An antibody Fv against a DUF2789 domain-containing protein

The starting design is an antibody Fv that sits across helices and adjoining loops of a DUF2789 domain-containing protein from a BD1-7 clade bacterium. All structures and binding effects described here are computed, not measured.

Target sequence: MYMAPITVETLFMQLGLPHSETDIARFIESHRLMKTEHLANAPFWSDAQRAFIRDAWQEDADWVQVIDELDAHLHG

Starting design: VH: QVQLVESGGGLVKPGGSLRLSCVSSGFSHNIAFMSWVRQAPGGGLEWVANILTLSGLTYYVDSVKGRFTSSRDNTKNSLFLQLNSLRAEDTGIYYCTRFQAGSLNWGQGTLVTVSS VL: DVVLTQSPLSLPVILGQPASISCRSSQSLVLSHGYTYLNWFQQRPGQSPRRLIYKVSNRDSGVPERFSGSGSGTDFTLEISRVEAEDVGIYYCMQKTQTPRTFGQGTKVEIK

Predicted starting complex, target first:
């Protein structure tokens, strides 16, 4: 099977965001979630980005692990 | 409403090549999951390739690896599937799909026949 | 790869009566979060497939209430509470829990 790796970098690329290791670290440092906030509902996504995260979380098991990883980092 | 139209199918000899196209419309942005699904003459379905429309990243099943390549041109709302080194078992109807905003849409399909 | 085995492969039905299709997975489809990515598709004669049910039991938009899905782990069922003439076609289960995505072999539903 030909697979691109599904990683936080891949997620940022698909969201149209800067996606280097440094870029991701800066994003995480500057975007915090409250304990009660869900990543999929965060205010800092555009509508298109939020819709994709919800689609991926709902429909694709391969992406759930990556989204959960990012969510954990944003909750600090 | 999202619409998808496939084209490029046809009759080809084993070892030959075809290029399939899927033109889509009716969506508001290019952040989506797209894929190619084929249906064998006996009805069996196989999800053969996936593409992330903004990044351009692709995934393939093992049976087509090294032979099929999917790509996209977001300025033309087009998805492509290059079929190389075709085999008889690649015969079938090839659908493109788009998943976006909770909705999964299919095109009408294009027939690929690989026969001597 | 996850193998999905549908039963029966051919299902003659009587209008107005219930019908049921089974899908069995070679491996458990439960992720650690409790989600199961098991879907059902309908393909009417001469048409493209369409999604009916996602994540075991959720009806897609525009799908009549007579369709319902159930199951867990390795055993899943699609039910049609009252078969209508438009329900003729081939029904597939499909899993997205593990790569690659795989389909069941299909169940052909036809009116007796």
């Amino acid at each position: 099977m030909y697979m691109a790796p599904i990683t936080v970098e891949t997620l940022f690329m698909q969201l149209g965001l800067p996606h280097s290791e440094t870029d991701i670290a800066r994003f995480i440092e500057s975007h915090r979630l409250m304990k009660t906030e869900h990543l999929a509902n965060a205010p800092f996504w555009s509508d298109a980005q939020r819709a994709f995260i919800r689609d991926a979380w709902q429909e694709d098991a391969d992406w759930v692990q990556v989204i959960d990883e990012l969510d954990a980092h944003l909750h600090g | 409403q999202v619409q998808l139209v496939e084209s490029g199918g046809g009759l080809v000899k084993p070892g030959g090549s075809l290029r399939l196209s899927c033109v889509s419309s009716g969506f508001s942005h290019n952040i989506a999951f797209m894929s190619w699904v084929r249906q064998a003459p006996g009805g069996g379905l196989e999800w053969v390739a996936n593409i992330l429309t903004l990044s351009g990243l692709t995934y393939y099943v093992d049976s087509v690896k090294g032979r099929f390549t999917s790509s996209r041109d977001n300025t033309k709302n087009s998805l492509f599937l290059q079929l190389n080194s075709l085999r008889a078992e690649d015969t079938g109807i090839y659908y493109c799909t788009r998943f976006q905003a909770g909705s999964l849409n299919w095109g009408q399909g294009t027939l690929v026949t690989v026969s001597s | 790869d996850v193998v999905l085995t549908q039963s029966p492969l051919s299902l003659p039905v009587i209008l107005g009566q219930p019908a049921s299709i089974s899908c069995r997975s070679s491996q458990s489809l439960v992720l650690s979060h409790g989600y199961t990515y098991l879907n059902w598709f309908q393909q009417r004669p001469g048409q493209s497939p369409r999604r009916l049910i996602y994540k075991v039991s959720n009806r897609d938009s525009g799908v009549p209430e007579r369709f319902s899905g159930s199951g867990s782990g390795t055993d899943f069922t699609l039910e049609i509470s009252r078969v209508e003439a438009e329900d003729v076609g081939i029904y597939y289960c499909m899993q997205k829990t593990q790569t690659p995505r795989t389909f069941g072999q299909g169940t052909k539903v036809e009116i007796k």

Numbering is sequential along each chain, not by an antibody scheme. Binder residues are labelled heavy or light, and all others belong to the target. Heavy Ile31, heavy Phe33 and heavy Leu52 cover a hydrophobic patch that includes Phe52 and Trp63, while CDR-H1 and CDR-H2 hydrogen-bond to Gln14. CDR-H3 meets Asp55, and basic light-chain residues pair with Glu59 and Asp60. Each variant is built on, and compared with, the best design so far, called the template.

Aspartate in place of heavy Phe99, in CDR-H3, is predicted to be strongly deleterious. The phenyl ring rests against Asp55 and Glu59, whereas the variant cannot be placed reliably on the target. Repulsion between carboxylates is a plausible cause, although there is no dependable structure to support it.

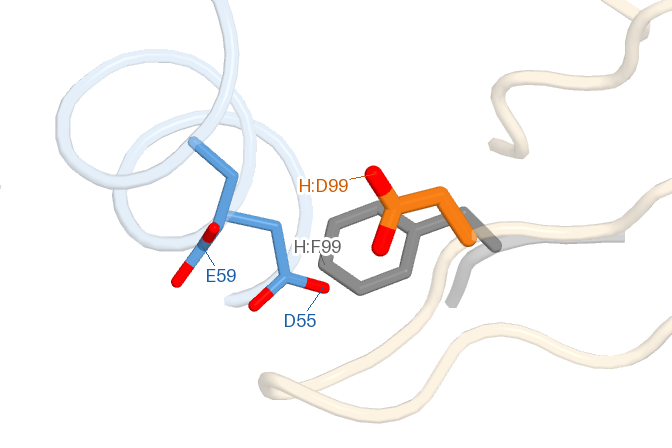
Aspartate in place of heavy Phe99 near Asp55 and Glu59, with the old side chain gray, the new one orange and target residues blue. In every panel, a dashed line is a polar contact in that particular model; the description keeps to bonds found in a majority of the models.

Glutamate in place of heavy Met34, in CDR-H1, is predicted to be beneficial and joins the template. Neither side chain makes lasting contact with the target. Elsewhere, heavy Thr53 gains a hydrogen bond to Gln14 and heavy Ser55 settles against the same residue, while heavy Tyr59 leaves Ile6 and light Tyr37 leaves Trp57 and Gln58. The benefit may be indirect, arising from an adjustment of the loops around Gln14.

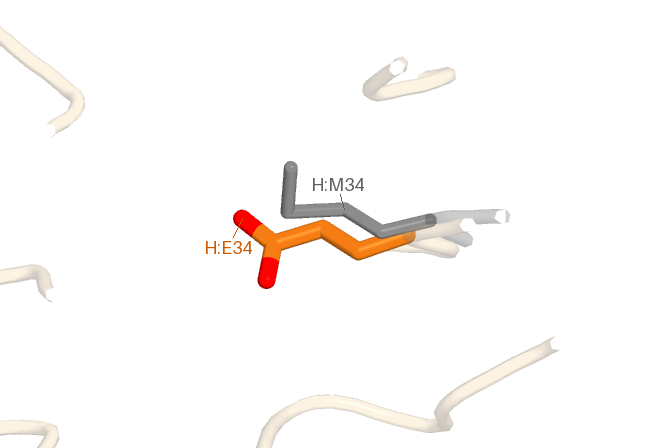
Glutamate in place of heavy Met34, with no target residue close enough to draw.

With tryptophan in place of heavy Leu54, in CDR-H2, the predicted effect is strongly deleterious. The leucine lies against Gln14 and hydrogen-bonds to it through the backbone. Tryptophan touches Gln14 and Gly16, but that bond disappears, as does the packing of heavy Ser55 against Gln14. The bulky indole probably displaces the loop.

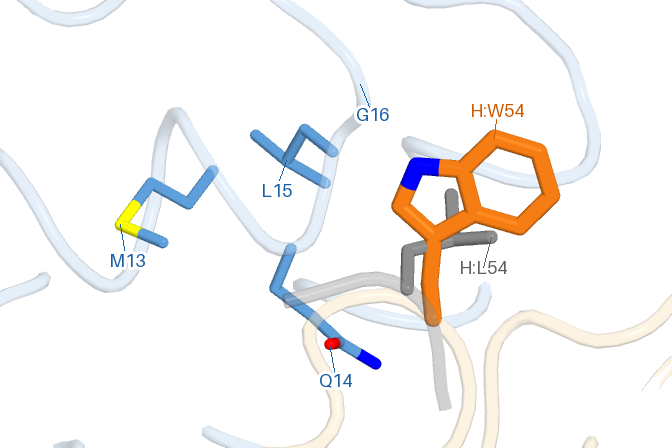
Tryptophan in place of heavy Leu54, beside target Met13 to Gly16.

Leucine in place of light Tyr54, a framework residue, is predicted to be deleterious. The tyrosine only grazes Glu59, and leucine makes fuller contact with it, so the contacts do not explain the decline.

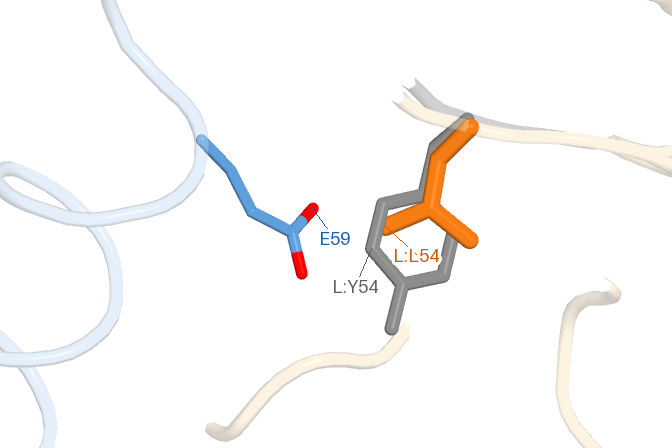
Leucine in place of light Tyr54, next to Glu59.

A variant combining leucine in place of heavy His29, phenylalanine in place of heavy Leu52 and isoleucine in place of heavy Tyr59 is predicted to be strongly deleterious. The first position, in CDR-H1, still meets Ala48. In CDR-H2, the second stays on Trp63 and the third shifts from Met3 to Tyr2. Some packing is gained elsewhere, but light Lys55 loses its hydrogen bond to the Gln58 backbone and light Lys96 its salt bridge to Glu59. No single mutation can be blamed.

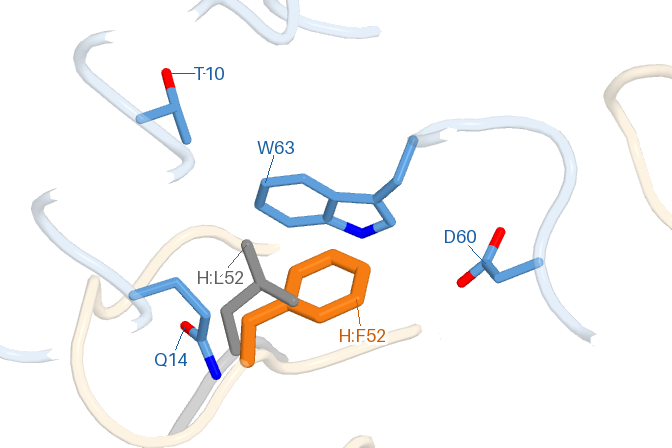
Phenylalanine in place of heavy Leu52, among Thr10, Gln14, Asp60 and Trp63.

On its own, aspartate in place of heavy Leu52 is predicted to be strongly deleterious. Leucine rests on Trp63, whereas the shorter aspartate scarcely reaches Trp63 or Gln14, and the bond from heavy Thr53 to Gln14 is lost. Partly burying a charge where a well-fitted aliphatic group sat is likely to be costly.

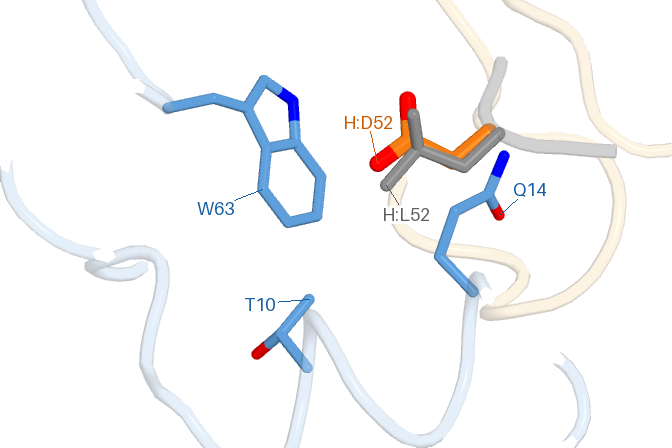
Aspartate in place of heavy Leu52, with Thr10, Gln14 and Trp63.

The prediction for tryptophan in place of heavy Phe99 is deleterious. The indole covers Asp55 and Glu59 as the phenyl ring does, and light Thr99 gains a hydrogen bond to Asp62. However, light Lys96 no longer forms its salt bridge to Glu59, and heavy Ile31 leaves Gln14, suggesting that the larger ring disturbs the surrounding fit.

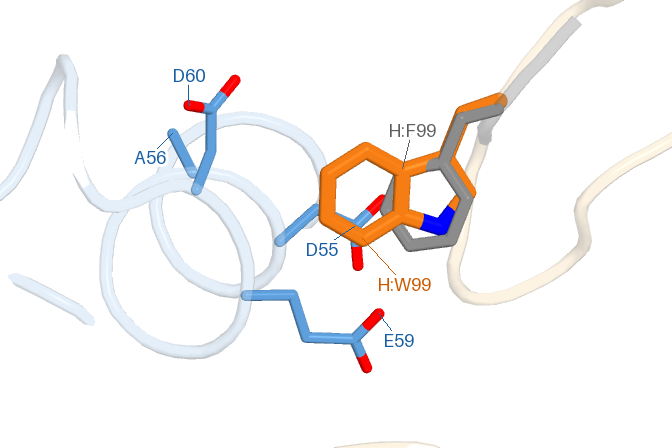
Tryptophan in place of heavy Phe99, near Asp55, Ala56, Glu59 and Asp60.

Together, isoleucine in place of heavy Thr53, threonine in place of heavy Tyr59 and proline in place of light Arg101 are predicted to be strongly deleterious. In CDR-H2, the isoleucine bonds to Gln14 through its backbone, and the new threonine touches Met3 and Ala4. In CDR-L3, proline removes the salt bridge to Asp60, and the one between light Lys96 and Glu59 also goes. Poorer charge pairing may contribute, but the mutations cannot be judged separately.

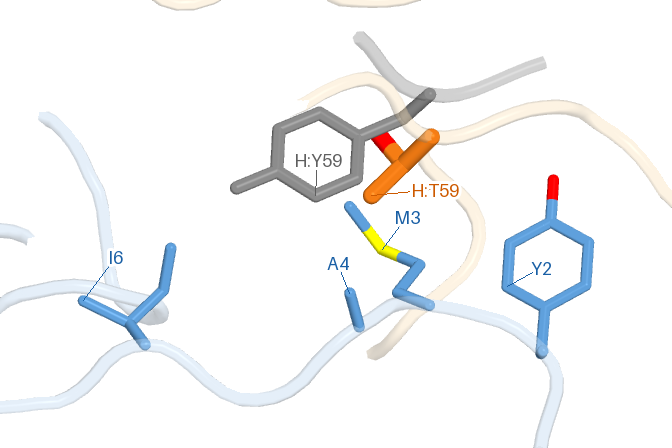
Threonine in place of heavy Tyr59, alongside Tyr2, Met3, Ala4 and Ile6.

Leucine in place of heavy Phe99, lysine in place of light His33 and serine in place of light Thr99 are jointly predicted to be neutral, and the template stands. Leucine keeps the contacts with Asp55 and Glu59. In CDR-L1, lysine exchanges packing against Val64 for a salt bridge to Asp68, while the serine in CDR-L3 retains little of the contact with Met3. Heavy Ile31 and heavy Thr53 also lose interactions with Gln14. Gains and losses may cancel, or each may be small.

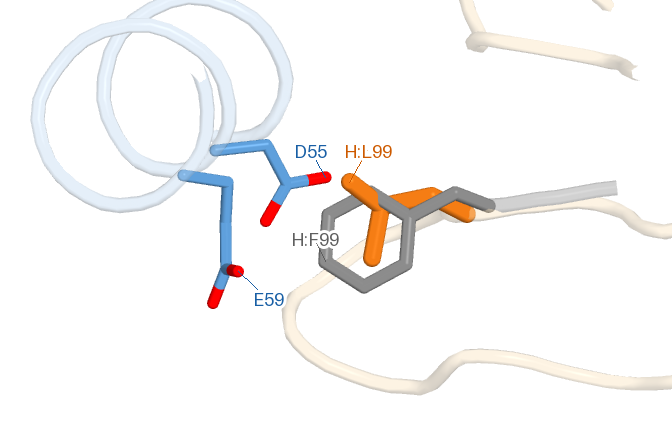
Leucine in place of heavy Phe99, beside Asp55 and Glu59.

Arginine in place of light Tyr37, in CDR-L1, is predicted to be neutral and is not carried forward. It preserves the packing along Glu59, Asp60 and Ala61 and adds hydrogen bonds to the backbone of Trp57 and Gln58. Meanwhile, light Lys55 gives up its own bond to the Gln58 backbone, and heavy Ile31 parts from Gln14 and Gln49. The new bonds appear to replace existing interactions with no net gain.

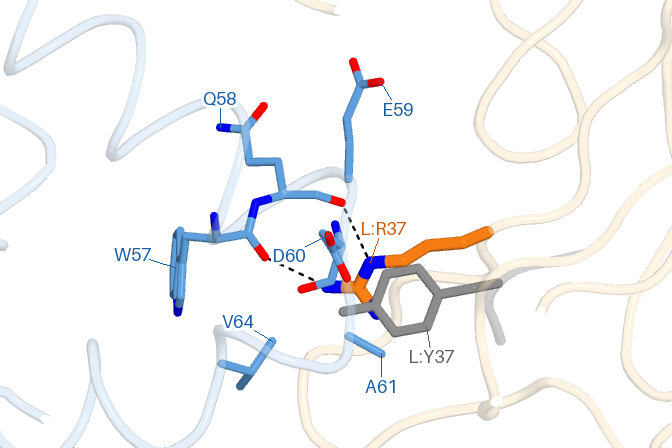
Arginine in place of light Tyr37, with target Trp57 to Ala61 and Val64.

For tyrosine in place of heavy Phe99, the predicted outcome is strongly deleterious. The ring remains on Asp55 and Glu59 and even adds a hydrogen bond to the latter, so the contacts alone offer no explanation. One possibility is that removing water from the hydroxyl costs more than the bond returns.

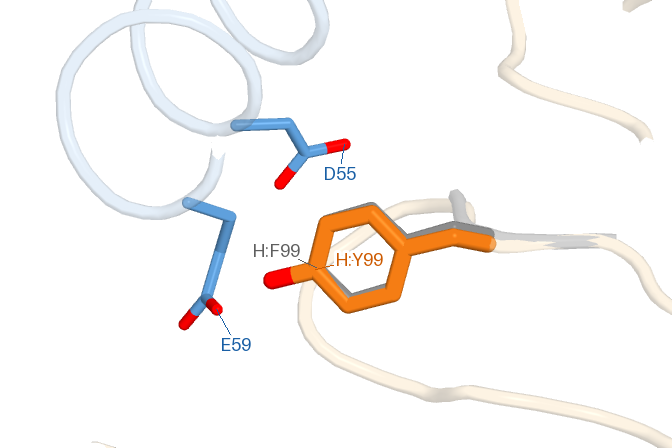
Tyrosine in place of heavy Phe99, facing Asp55 and Glu59.

Tryptophan in place of heavy Ala32, in CDR-H1, is predicted to be strongly deleterious. The alanine backbone hydrogen-bonds to Gln14, but tryptophan only brushes that residue, and heavy Thr53 and heavy Ser55 lose bonds to it as well. A small side chain here probably lets both loops close around the glutamine.

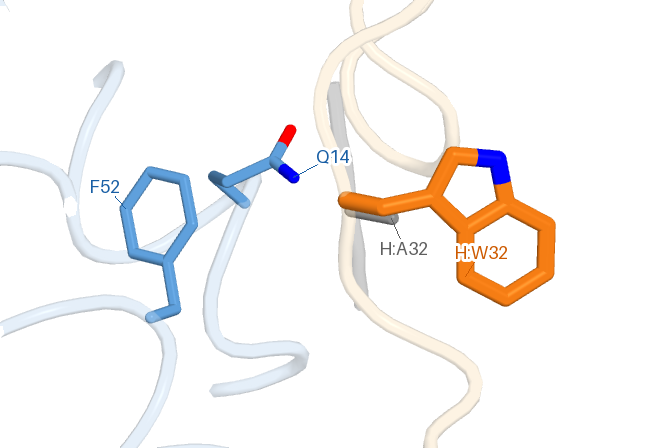
Tryptophan in place of heavy Ala32, near target Gln14 and Phe52.

Arginine in place of heavy Phe99 is predicted to have a deleterious effect. It stays against Asp55 and Glu59 and forms a salt bridge with Glu59, but heavy Ile31 loses Gln14 and Gln49, and light Lys55 loses its bond to the Gln58 backbone. Despite the acidic surroundings, the size and nonpolar character of phenylalanine seem to count for more than a complementary charge.

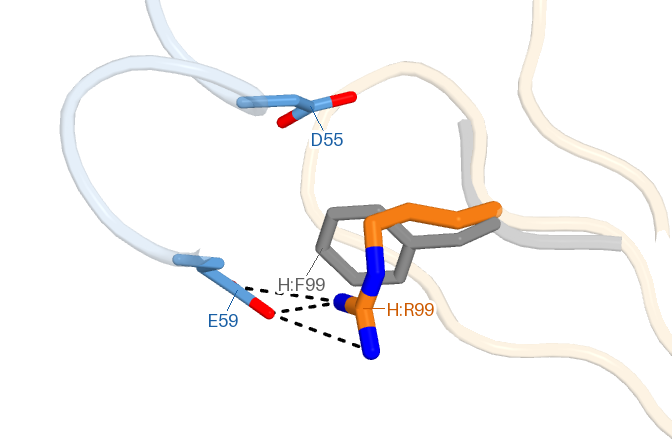
Arginine in place of heavy Phe99, with Asp55 and Glu59.

Phenylalanine in place of light Leu31, in CDR-L1, is predicted to be beneficial, and this variant becomes the template. Leucine touches Ala61, whereas the ring spans Ala61 and Val64. The wider hydrophobic contact may help in this loop context, even though the salt bridge from light Lys96 to Glu59 is lost.

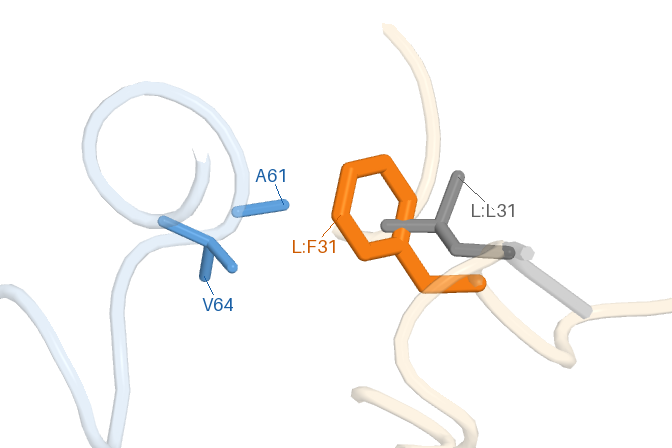
Phenylalanine in place of light Leu31, beside Ala61 and Val64.

The combination of leucine in place of light Val30, threonine in place of light Phe31 and histidine in place of light Tyr54 is predicted to be beneficial and is retained. Light position 30 has no stable target contact before or after, and threonine gives up the packing against Ala61 and Val64. Histidine lies against Glu59, as the tyrosine does in the template, and light Lys96 regains its salt bridge to Glu59. That recovery may outweigh the lost packing, though no individual mutation can be credited.

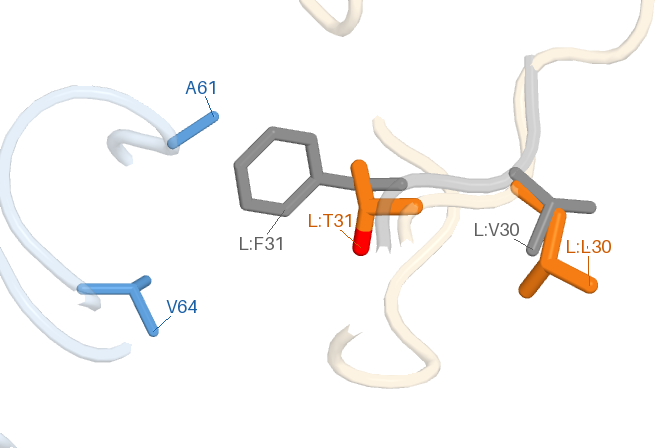
Threonine in place of light Phe31 and leucine in place of light Val30, with Ala61 and Val64.

The best design overall therefore carries heavy Glu34, light Leu30, light Thr31 and light His54. It is predicted to be a large improvement on the start, and its interface is modelled with confidence.

Final design: VH: QVQLVESGGGLVKPGGSLRLSCVSSGFSHNIAFESWVRQAPGGGLEWVANILTLSGLTYYVDSVKGRFTSSRDNTKNSLFLQLNSLRAEDTGIYYCTRFQAGSLNWGQGTLVTVSS VL: DVVLTQSPLSLPVILGQPASISCRSSQSLLTSHGYTYLNWFQQRPGQSPRRLIHKVSNRDSGVPERFSGSGSGTDFTLEISRVEAEDVGIYYCMQKTQTPRTFGQGTKVEIK

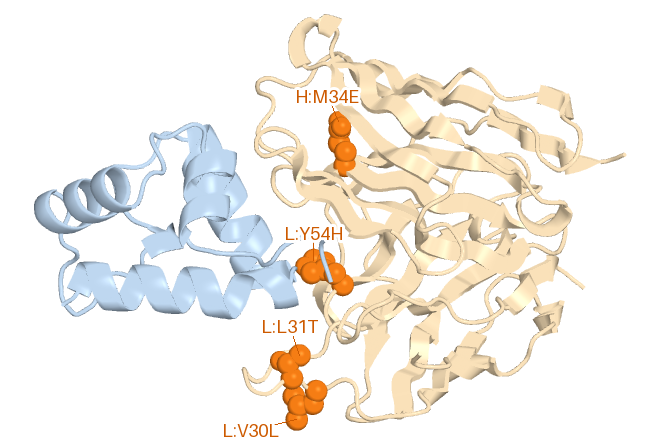
The final complex, with the target pale blue, the binder pale orange and side chains that differ from the start as orange spheres.

The predictions favor a binder that surrounds Gln14 with hydrogen bonds from heavy Ala32 and heavy positions 53 to 55, with glutamate at heavy position 34 perhaps helping indirectly. Tryptophan at heavy position 32 or 54 is best avoided. The patch around Phe52 and Trp63 stays covered by hydrophobic heavy Ile31, heavy Phe33 and heavy Leu52, and aspartate is disfavored at the last of these. Against Asp55 and Glu59, phenylalanine at heavy position 99 outperforms aspartate, tyrosine, tryptophan and arginine, while leucine is tolerated in the one combination tested.

On the light chain, the favored design pairs light Arg51 and light Lys96 with Glu59, and light Arg101 with Asp60. Light position 31 benefits from phenylalanine as a single mutation, yet threonine does better when accompanied by light Leu30 and light His54. Leucine at light position 54 is disfavored. Across this surface, an added hydrogen bond or salt bridge does not by itself improve predicted binding, and preserving the existing fit around Gln14 and the acidic residues is the safer course.